# Nanobody recognition of the arsenite efflux transporter metallochaperone ArsD

The target is the bacterial arsenite efflux transporter metallochaperone ArsD.

Target sequence, numbered from its first residue: MSKVSLYEPAMCCDTGVCGPGVDTELLRVSSIIQTLEKTDGVEVERFNLTGNPGAFVENAKIGELLQSKGADILPVVLLDGEIVKMAGYPSNEEFSVYTGINFSEGKKEQQANNCCSPSSGCC

Starting nanobody, numbered sequentially along the chain: EVQLVESGGGLVQPGGSLRLSCAASGSIGSINREAWYRQAPGKGRELVAGIARSGRTSYADSVKGRFTISRDNAKNTLYLQMNSLRPEDTAVYYCAFLIPDYSLGRPVLYWGQGTLVTVSS

Predicted complex (target, then binder):
């Protein structure tokens, strides 16, 4: 079983489309995570500083990185507890190598995000 | 500096076999994952087989039972044994290694140059 853990920076919502226009990289990553959640033999978890601050404290490697390097090291990906990516999201090929699942298709599917509706100026 | 060199490609008839090799040159640390990819003409690159540090293997559905990934840690060489080859297996095959890059302080995915496999009568 492969375990993939994604630690993301603070976001208005899980899709991160609160900025100017649609972030196609976040849409791509969200699609990959959905596929992994449906896949036997792969365990996936996703945390961000806004929704899951406790997870960043509970993992000593992540906590130490944040304390020493700041939030600019996010996103961070762990594969079986080992850091395999920092300061950027993995490519489709990288996710495929991590998990053994083929993600090298040229989908151009984008999902419009309507989840960011902050009363406090999220983003 | 790490370089990956594939070899063993060629022309083979349907039903035939080939063994691909991927040799890593340079000083490499602990390898996290190794994989074979292929890219058929006009198509995107797809994962064919992978092997984890633990030795656990994975295969694309289209090659299960026909292809076997293996590795020789002493030689830092990754292999792909391809049996019962079909015309649809025609592609450029690439190896990929997830290797620590000590300059960057994190693992990096390294790619080979590719080796052509043609399955045709």
């Amino acid at each position: 079983m492969s375990k993939v853990s994604l630690y993301e920076p603070a976001m208005c919502c899980d899709t991160g489309v609160c900025g100017p226009g649609v972030d196609t990289e976040l849409l791509r990553v969200s699609s990959i995570i959905q596929t992994l959640e449906k896949t036997d033999g792969v365990e996936v978890e996703r945390f961000n500083l806004t929704g899951n601050p406790g997870a960043f404290v509970e993992n000593a490697k992540i906590g130490e990185l944040l304390q020493s390097k700041g939030a600019d090291i996010l996103p961070v990906v762990l594969l079986d507890g080992e850091i395999v990516k920092m300061a950027g999201y993995p490519s489709n090929e990288e996710f495929s190598v991590y998990t053994g699942i083929n993600f090298s298709e040229g989908k151009k599917e984008q999902q419009a995000n309507n989840c960011c509706s902050p009363s406090s100026g999220c983003c | 500096e790490v370089q990956l060199v594939e070899s063993g490609g060629g022309l083979v008839q349907p039903g035939g076999s080939l063994r691909l090799s991927c040799a890593a040159s340079g000083s490499i640390g602990s390898i996290n994952r190794e994989a074979w990819y292929r890219q058929a003409p006009g198509k995107g690159r797809e994962l064919v087989a992978g092997i984890a540090r633990s030795g656990r293997t994975s295969y694309a559905d289209s090659v299960k039972g026909r292809f076997t990934i293996s590795r020789d840690n002493a030689k830092n060489t990754l292999y792909l044994q391809m049996n019962s080859l079909r015309p649809e297996d025609t592609a450029v095959y690439y190896c990929a290694f997830l290797i620590p890059d000590y300059s960057l302080g994190r693992p990096v995915l390294y790619w080979g140059q590719g080796t052509l496999v043609t399955v045709s009568s």

Every structure and every verdict on binding below comes from computational prediction; none of it has been measured.

## CDR1 and CDR2: positions 56, 33 and 58

### Trial 1

What is modelled here is Arg56Leu, and it appears to leave binding to the target essentially unaffected. In the parent, which at this point is the starting nanobody, Arg56 sits in CDR2 and packs against the target's Met1. Leu56 makes only slight contact with that methionine. Elsewhere, the hydrogen bond from the backbone of the binder's Arg45 to the target's Ser104 disappears. The likely reading is that the contact between Arg56 and Met1 contributes little, so a shorter, uncharged side chain costs little. The parent stays as it was.

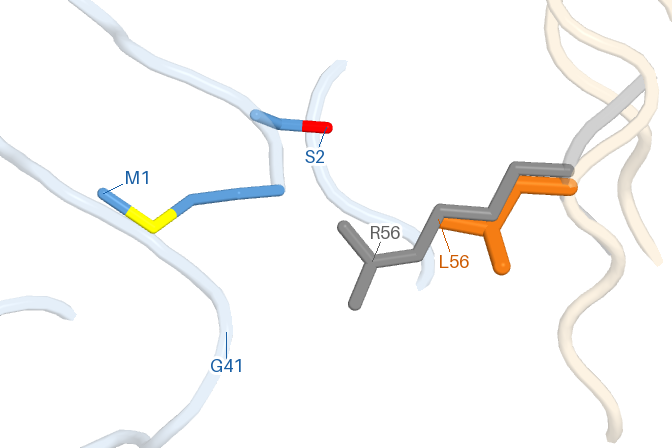
Close-up of Arg56Leu, with the old side chain in gray, the new one in orange and the target's Met1, Ser2 and Gly41 in blue. Here and below, any dashes link polar atoms that lie close in one sampled model; only those that persist from model to model count as bonds in the text.

### Trial 2

Incorporating Arg33Asn together with Ser58Gln is predicted to reduce affinity. Arg33, in CDR1, is a busy residue in the parent: it forms a salt bridge with the target's Asp80, hydrogen bonds to Ser2 and to the backbone of Tyr98, and packs on Leu79 and Val97. Ser58, in CDR2, makes only light contact with the target's Gly100. The variant's placement on the target is too uncertain for its new contacts to be read. Asparagine carries no charge to pair with Asp80, which may explain part of the loss, but the two substitutions came together and this trial cannot divide the blame. The parent is kept.

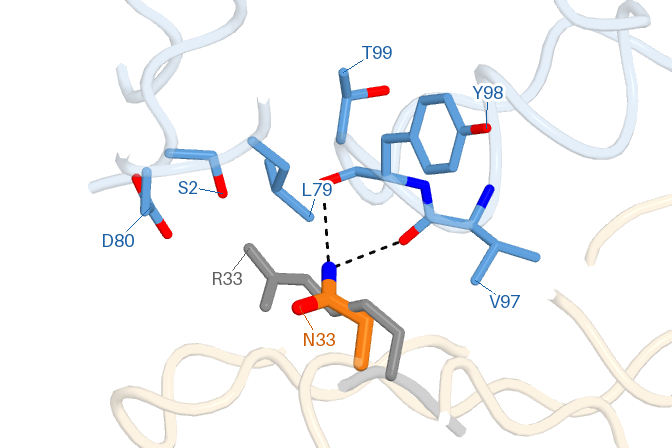
Close-up of Arg33Asn, with the target's Ser2, Leu79, Asp80, Val97, Tyr98 and Thr99 drawn.

### Trial 3

Carrying Arg33Ile alone, the binder is predicted to bind worse than the parent. The residue being replaced is the same CDR1 arginine, with its salt bridge to the target's Asp80 and its hydrogen bonds to Ser2 and the backbone of Tyr98. Again the model gives no reliable placement for the variant, so what Ile33 touches is unknown. Isoleucine can pack against greasy neighbors such as Leu79 and Val97, but its side chain can neither form a salt bridge nor hydrogen bond, and that is the probable reason for the drop. The parent remains unchanged.

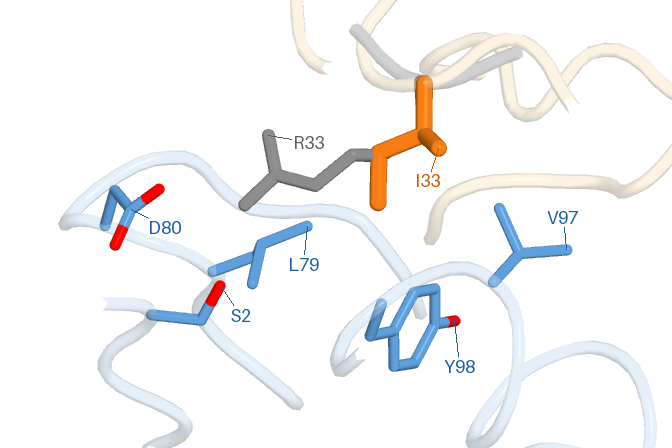
Close-up of Arg33Ile, the variant laid onto the earlier design's pose, with the target's Ser2, Leu79, Asp80, Val97 and Tyr98 drawn.

## CDR2: position 58

### Trial 4

Engineered into the parent, the Ser58Phe substitution is predicted to tighten binding to the target by a large margin. Ser58 only grazes the target's Gly100, whereas Phe58 packs firmly on it. Nearby contacts shift as well. Arg33 and Tyr37 of the binder each gain a hydrogen bond to the backbone of the target's Val97, and the binder's Tyr102 now packs on Ile83. In exchange, Tyr37 and Leu109 stop packing on Val97, and Leu47 stops packing on Asn102. A plausible cause is the broad aromatic side chain, which offers far more surface than serine. Phe58 is carried forward in the new parent.

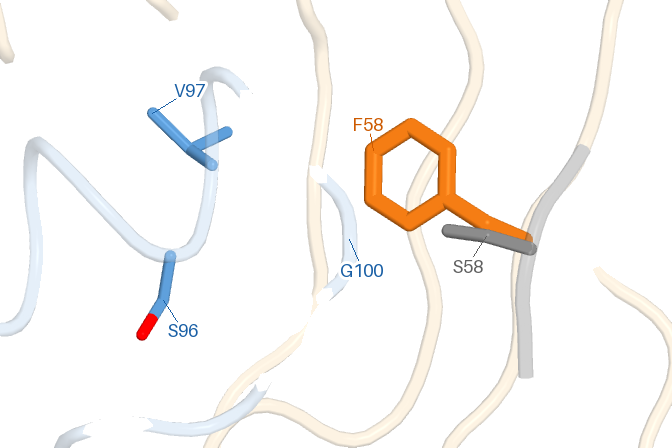
Close-up of Ser58Phe, with the target's Ser96, Val97 and Gly100 drawn.

### Trial 5

What is modelled in this case is Phe58Leu, and it appears to impair binding to the target severely. In the parent, Phe58 packs on the target's Gly100. With Leu58, the model no longer settles on a dependable arrangement, so no replacement contacts can be described. Leucine is hydrophobic too, so greasiness alone does not seem to be enough here; the larger, flat aromatic ring is probably what matters. The parent keeps Phe58.

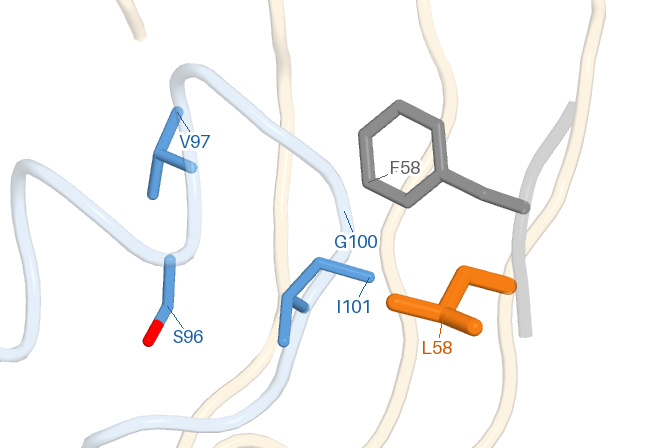
Close-up of Phe58Leu, with the target's Ser96, Val97, Gly100 and Ile101 drawn.

## CDR3: positions 102 and 98

### Trial 6

Incorporating Tyr102Phe is not expected to alter affinity noticeably. Tyr102 lies in CDR3 and packs on the target's Ile83. Phe102 keeps that contact and spreads over Val84, Lys85 and Met86 as well, while the binder's Pro100 comes to pack on Val84. The two side chains differ only by a hydroxyl group, which therefore seems dispensable. The trial also shows that a longer list of contacts need not mean stronger predicted binding. The parent retains Tyr102.

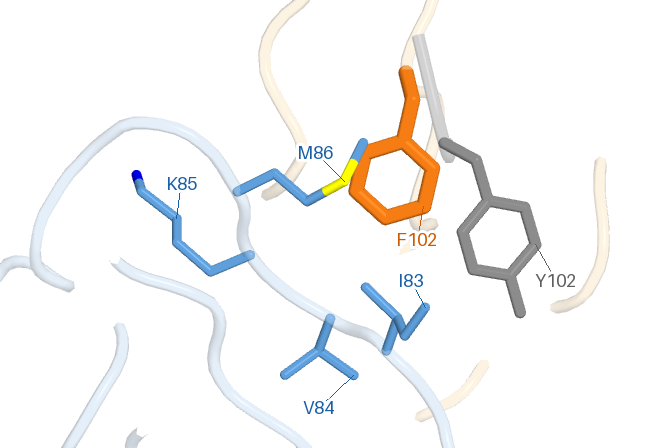
Close-up of Tyr102Phe, the old binder laid onto the new pose, with the target's Ile83, Val84, Lys85 and Met86 drawn.

### Trial 7

Carrying Leu98Trp and Tyr102Phe together, the binder is predicted to bind far worse than the parent. Leu98, in CDR3, packs on the target's Val84 and Tyr98, and Tyr102 packs on Ile83. Neither new side chain can be placed with confidence. Because Tyr102Phe alone makes no real difference in this same parent, suspicion falls on Leu98Trp. Tryptophan is much bulkier than leucine and may simply be too large for the space. The parent is retained.

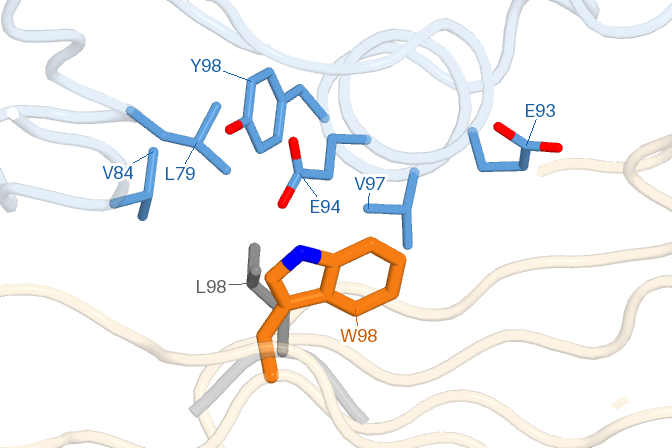
Close-up of Leu98Trp, the variant laid onto the earlier design's pose, with the target's Leu79, Val84, Glu93, Glu94, Val97 and Tyr98 drawn.

## CDR1 and CDR2: positions 33 and 53

### Trial 8

Engineered into the parent, the Arg33Lys substitution is predicted to loosen binding to the target greatly. Lys33 keeps the hydrogen bonds to the target's Ser2 and to the backbone of Tyr98, stays packed on Val97 and adds packing on Tyr98. It loses the salt bridge with Asp80, the hydrogen bond to the backbone of Val97 and the packing on Leu79. Around it, Tyr37 gains packing on Ser96 and Val97, and Leu47 on Asn102, while Tyr102 leaves Ile83. Positive charge alone thus seems insufficient; arginine's larger head group can form more hydrogen bonds at once than lysine's single amine. Arg33 stays in the parent.

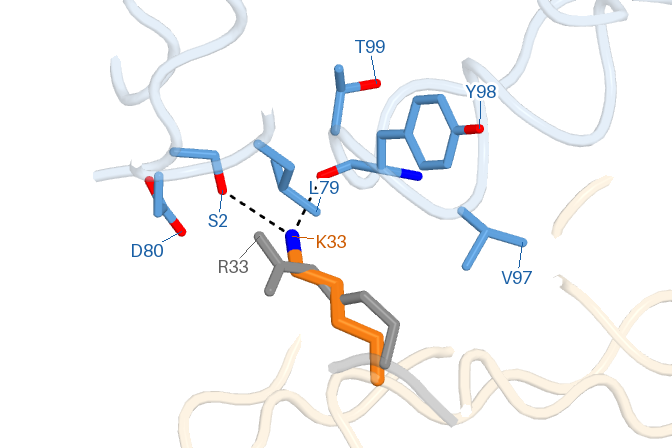
Close-up of Arg33Lys, with the target's Ser2, Leu79, Asp80, Val97, Tyr98 and Thr99 drawn.

### Trial 9

What is modelled in this case is Arg33Ser, and it appears to impair binding to the target by a wide margin. The arginine it removes bridges to the target's Asp80 and hydrogen bonds to Ser2 and to the backbone of Val97 and Tyr98. The variant has no trustworthy placement, so its own contacts remain unknown. Serine is polar, but it is short and uncharged, and it probably cannot replace so many interactions. The parent is unchanged.

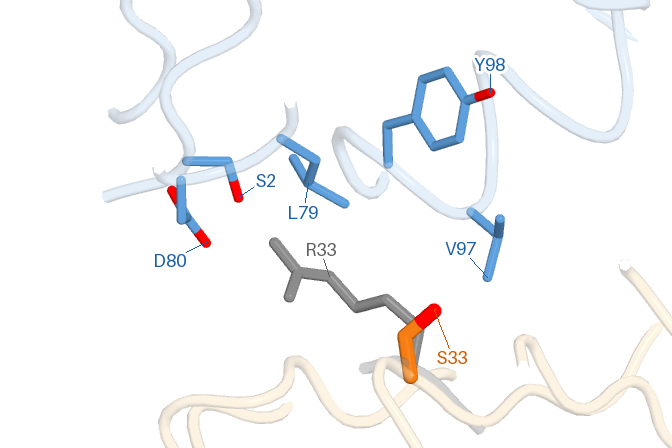
Close-up of Arg33Ser, the variant laid onto the earlier design's pose, with the target's Ser2, Leu79, Asp80, Val97 and Tyr98 drawn.

### Trial 10

Incorporating Arg33Leu and Arg53Lys is predicted to reduce affinity sharply. Arg33 has the roles already described, and Arg53, in CDR2, forms a salt bridge with the target's Glu82. Neither replacement has a position that can be relied on. Leucine cannot answer the charge of Asp80, a likely handicap, whereas lysine at 53 at least keeps the positive charge. How much each substitution contributes cannot be separated here. Both arginines stay in the parent.

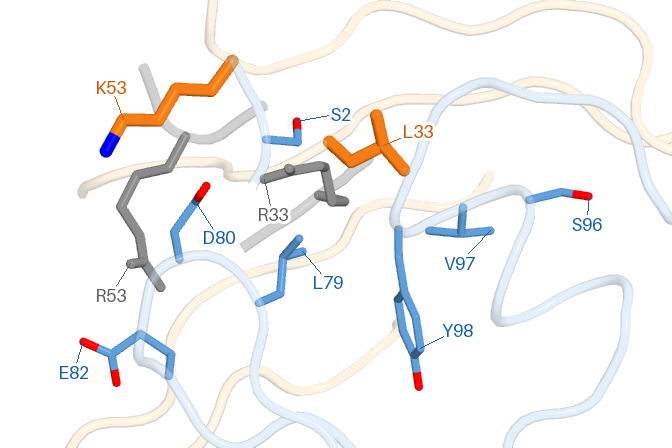
Close-up of Arg33Leu and Arg53Lys, with the target's Ser2, Leu79, Asp80, Glu82, Ser96, Val97 and Tyr98 drawn.

## CDR3: position 107

### Trial 11

Carrying Pro107Tyr, the binder is predicted to bind better than the parent, a plain improvement. Pro107, in CDR3, has no stable contact with the target in the parent. Tyr107 packs on the target's Glu82 and Val84, and its backbone hydrogen bonds with that of Ile83. Next to it, Arg106 now packs on Ile83 and hydrogen bonds to the backbone of Val84, although it also sits near the like-charged Lys85. Some contacts are given up: Asn32 and Arg53 release Glu82, and Leu98 no longer packs on Val84. The large aromatic side chain probably helps by covering more of the target's strand. Tyr107 joins Phe58 in the new parent.

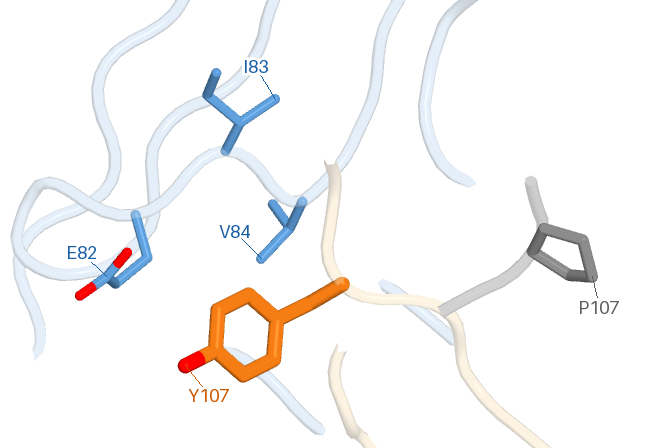
Close-up of Pro107Tyr, the old binder laid onto the new pose, with the target's Glu82, Ile83 and Val84 drawn.

## CDR1, CDR2 and CDR3: positions 35, 56, 33, 53 and 107

### Trial 12

Engineered into the parent, the pair Ala35Leu and Arg56Gln is predicted to preserve binding to the target at about the same level. Ala35, in CDR1, lightly touches the target's Val97, and Leu35 packs on it properly. Arg56 brushes Met1 and Ser2, while Gln56 hydrogen bonds to the backbone of Met1. Asn32 also gains packing on Leu79, and Arg45 a salt bridge with Glu93. Against this, Arg33 stops packing on Val97, and Tyr37 loses its hydrogen bonds to the backbone of Glu93 and Val97. Gains and losses may cancel, though the pairing could hide opposite effects. The parent is kept.

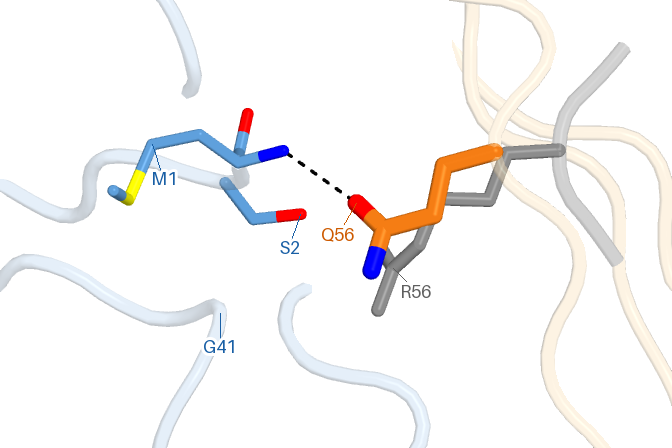
Close-up of Arg56Gln, with the target's Met1, Ser2 and Gly41 drawn.

### Trial 13

What is modelled in this case is Arg33Ser, now in the parent with Tyr107, and it appears to impair binding to the target severely. Arg33 still pairs with the target's Asp80, hydrogen bonds to Ser2 and to the backbone of Val97 and Tyr98, and packs on Val97. Once more the serine variant cannot be placed reliably. The improved CDR3 does not appear to compensate for losing arginine's charge and reach. Arg33 remains.

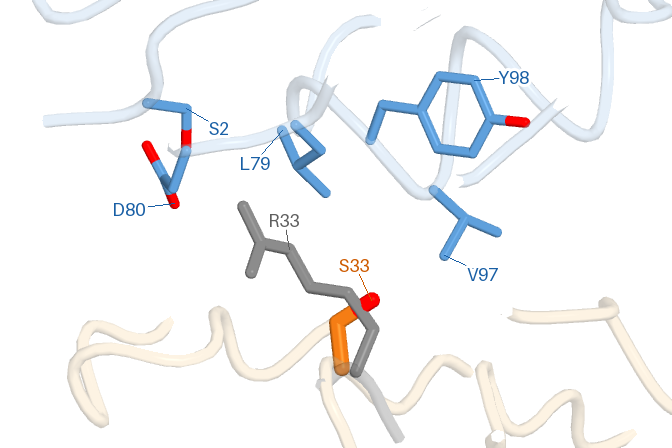
Close-up of Arg33Ser, with the target's Ser2, Leu79, Asp80, Val97 and Tyr98 drawn.

### Trial 14

Incorporating Arg53Lys and Tyr107Val is predicted to reduce affinity by a large amount. Arg53 only skims the target's Glu82 in this parent, and Lys53 has no lasting contact. Val107 retains the backbone hydrogen bond with Ile83 and the packing on Val84, but loses the packing on Glu82. Asn32 gains a hydrogen bond to Glu82, whereas Arg33 loses the one to the backbone of Val97 and Arg106 the one to the backbone of Val84. Arg106 also moves away from Lys85, while the binder's Glu46 comes near the target's like-charged Glu105. Valine's smaller, non-aromatic side chain may be to blame, but the paired design leaves this open. The parent stands.

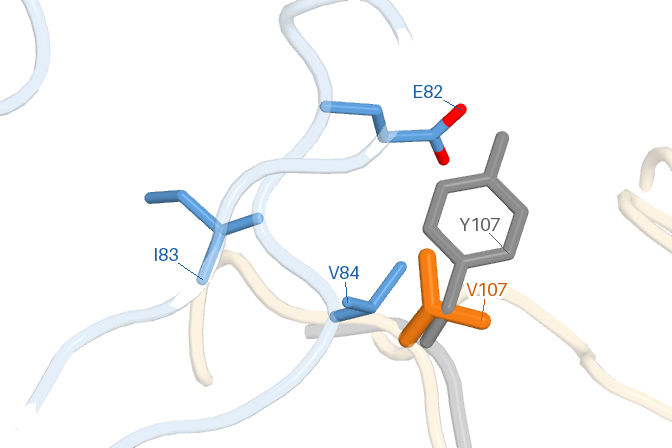
Close-up of Tyr107Val, with the target's Glu82, Ile83 and Val84 drawn.

## CDR3: positions 106, 100 and 98

### Trial 15

Carrying Arg106Leu, the binder is predicted to bind about as well as the parent. Arg106 packs on the target's Ile83, Lys85 and Met86 and hydrogen bonds to the backbone of Val84, with its positive charge close to that of Lys85. Leu106 keeps all the packing but loses the hydrogen bond, and Arg45 forms a salt bridge with Glu93. Relief from the unfavorable charge pairing may offset the lost hydrogen bond. The parent keeps Arg106.

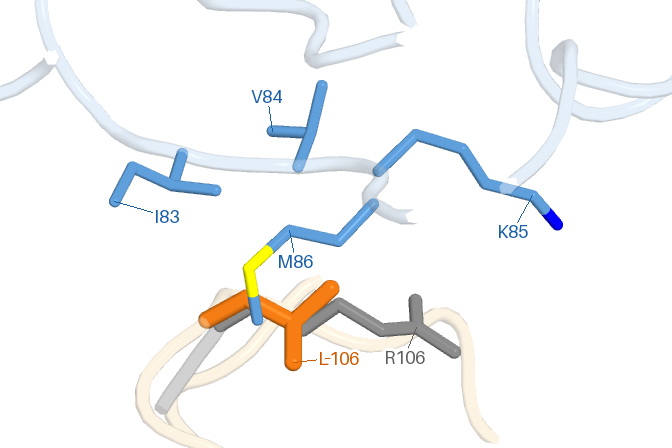
Close-up of Arg106Leu, with the target's Ile83, Val84, Lys85 and Met86 drawn.

### Trial 16

Engineered into the parent, Pro100Phe and Arg106Ser together are predicted to tighten binding to the target, a plain gain. Position 100 has no stable contact with the target before or after the change. Ser106 packs on Ile83 and hydrogen bonds to its backbone, giving up Arg106's contacts with Val84, Lys85 and Met86. Meanwhile Arg53 regains its salt bridge with Glu82, and Tyr107 gains a hydrogen bond to the same glutamate. Small, polar Ser106 may suit the strand's backbone, but credit cannot be split between the two substitutions, and the contacts do not show what Phe100 does. Both are carried forward.

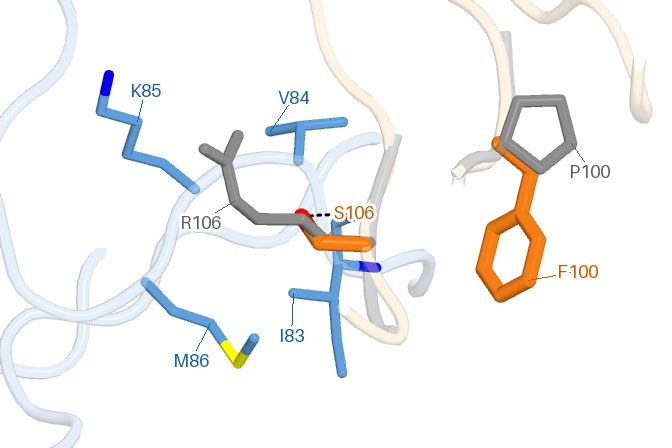
Close-up of Arg106Ser and Pro100Phe, with the target's Ile83, Val84, Lys85 and Met86 drawn.

### Trial 17

What is modelled in this case is Leu98Asn, and it appears to impair binding to the target greatly. Leu98 packs on the target's Tyr98, and Asn98 hardly reaches it. Arg33 gains a salt bridge with Asp80 but loses its hydrogen bond to Ser2, and Leu109 gains packing on Glu93. Ser106 and Tyr107 both lose their hydrogen bonds to the backbone of Ile83. Polar asparagine is probably a poor partner for the tyrosine's ring where a greasy leucine does well. The parent keeps Leu98.

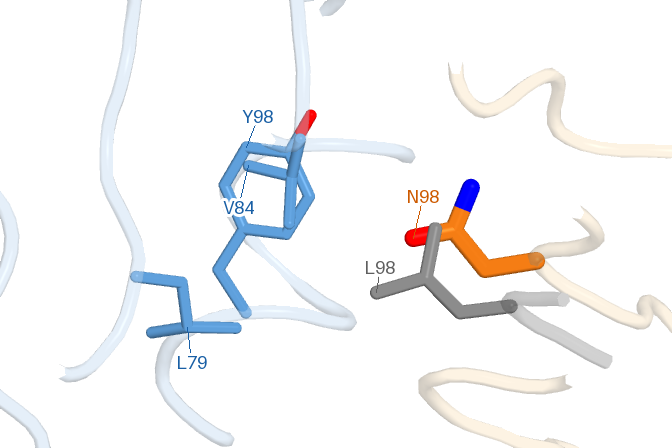
Close-up of Leu98Asn, with the target's Leu79, Val84 and Tyr98 drawn.

### Trial 18

Incorporating Phe100Tyr is not expected to alter affinity appreciably. Neither Phe100 nor Tyr100 has a stable contact with the target, so the added hydroxyl has no evident partner there, which fits the flat result. Both side chains are aromatic, so the trial does not reveal whether an aromatic residue is needed. The parent keeps Phe100.

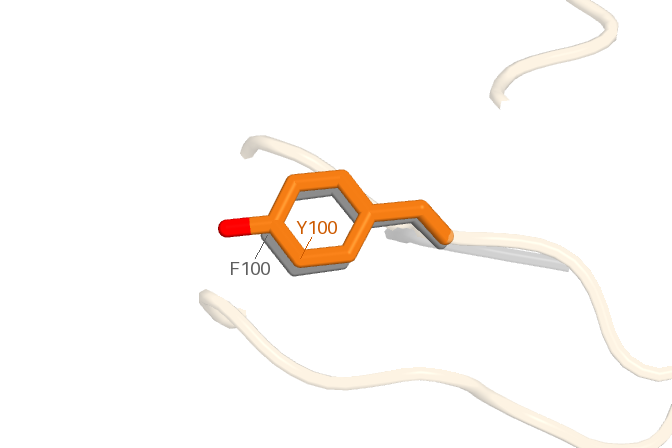
Close-up of Phe100Tyr, with no target residue close enough to be drawn.

## The best design and what the target favors

The best design is the parent from Trial 16. It carries Ser58Phe, Pro100Phe, Arg106Ser and Pro107Tyr, and is predicted to bind far better than the starting nanobody.

Best design sequence: EVQLVESGGGLVQPGGSLRLSCAASGSIGSINREAWYRQAPGKGRELVAGIARSGRTFYADSVKGRFTISRDNAKNTLYLQMNSLRPEDTAVYYCAFLIFDYSLGSYVLYWGQGTLVTVSS

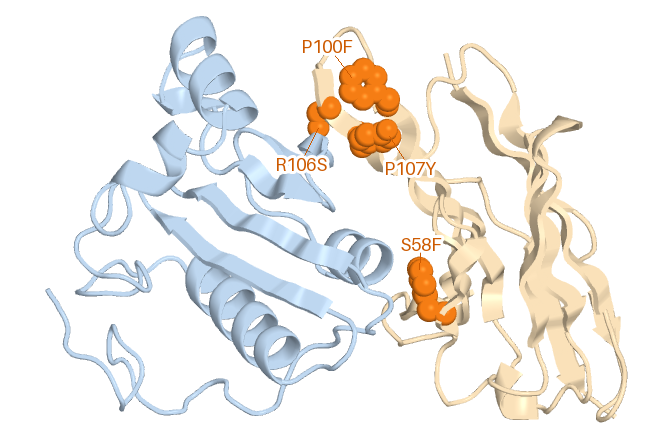
The whole final complex, with the target in pale blue, the binder in pale orange and the side chains that differ from the start shown as orange spheres.

The predictions favor an arginine at position 33, facing the target's Ser2, Asp80, Val97 and Tyr98. Lysine, serine and isoleucine each fall short alone, as do asparagine and leucine in paired trials, so this position is best left untouched.

Position 58 favors phenylalanine against Gly100; serine and leucine are both predicted to be weaker. Position 98 favors a mid-sized hydrophobic residue, leucine, near Tyr98. Polar asparagine is predicted to do badly there, and so is bulky tryptophan, though the latter was tried only alongside the apparently harmless Tyr102Phe.

Along the target strand from Glu82 to Met86, tyrosine at 107 is favored over proline. Valine looks poor there, but was tested only with Arg53Lys. Serine at 106 looks promising, with the reservation that it arrived with Phe100. Removing the positive charge near Lys85 is not enough by itself, since leucine at 106 brings no gain.

Positions 56 and 102 seem tolerant of the changes tried, and make poor places to seek large gains. Tyr37, Leu47, Leu109 and Trp111 also line the modelled interface, but no trial changes them, so their importance remains an open question.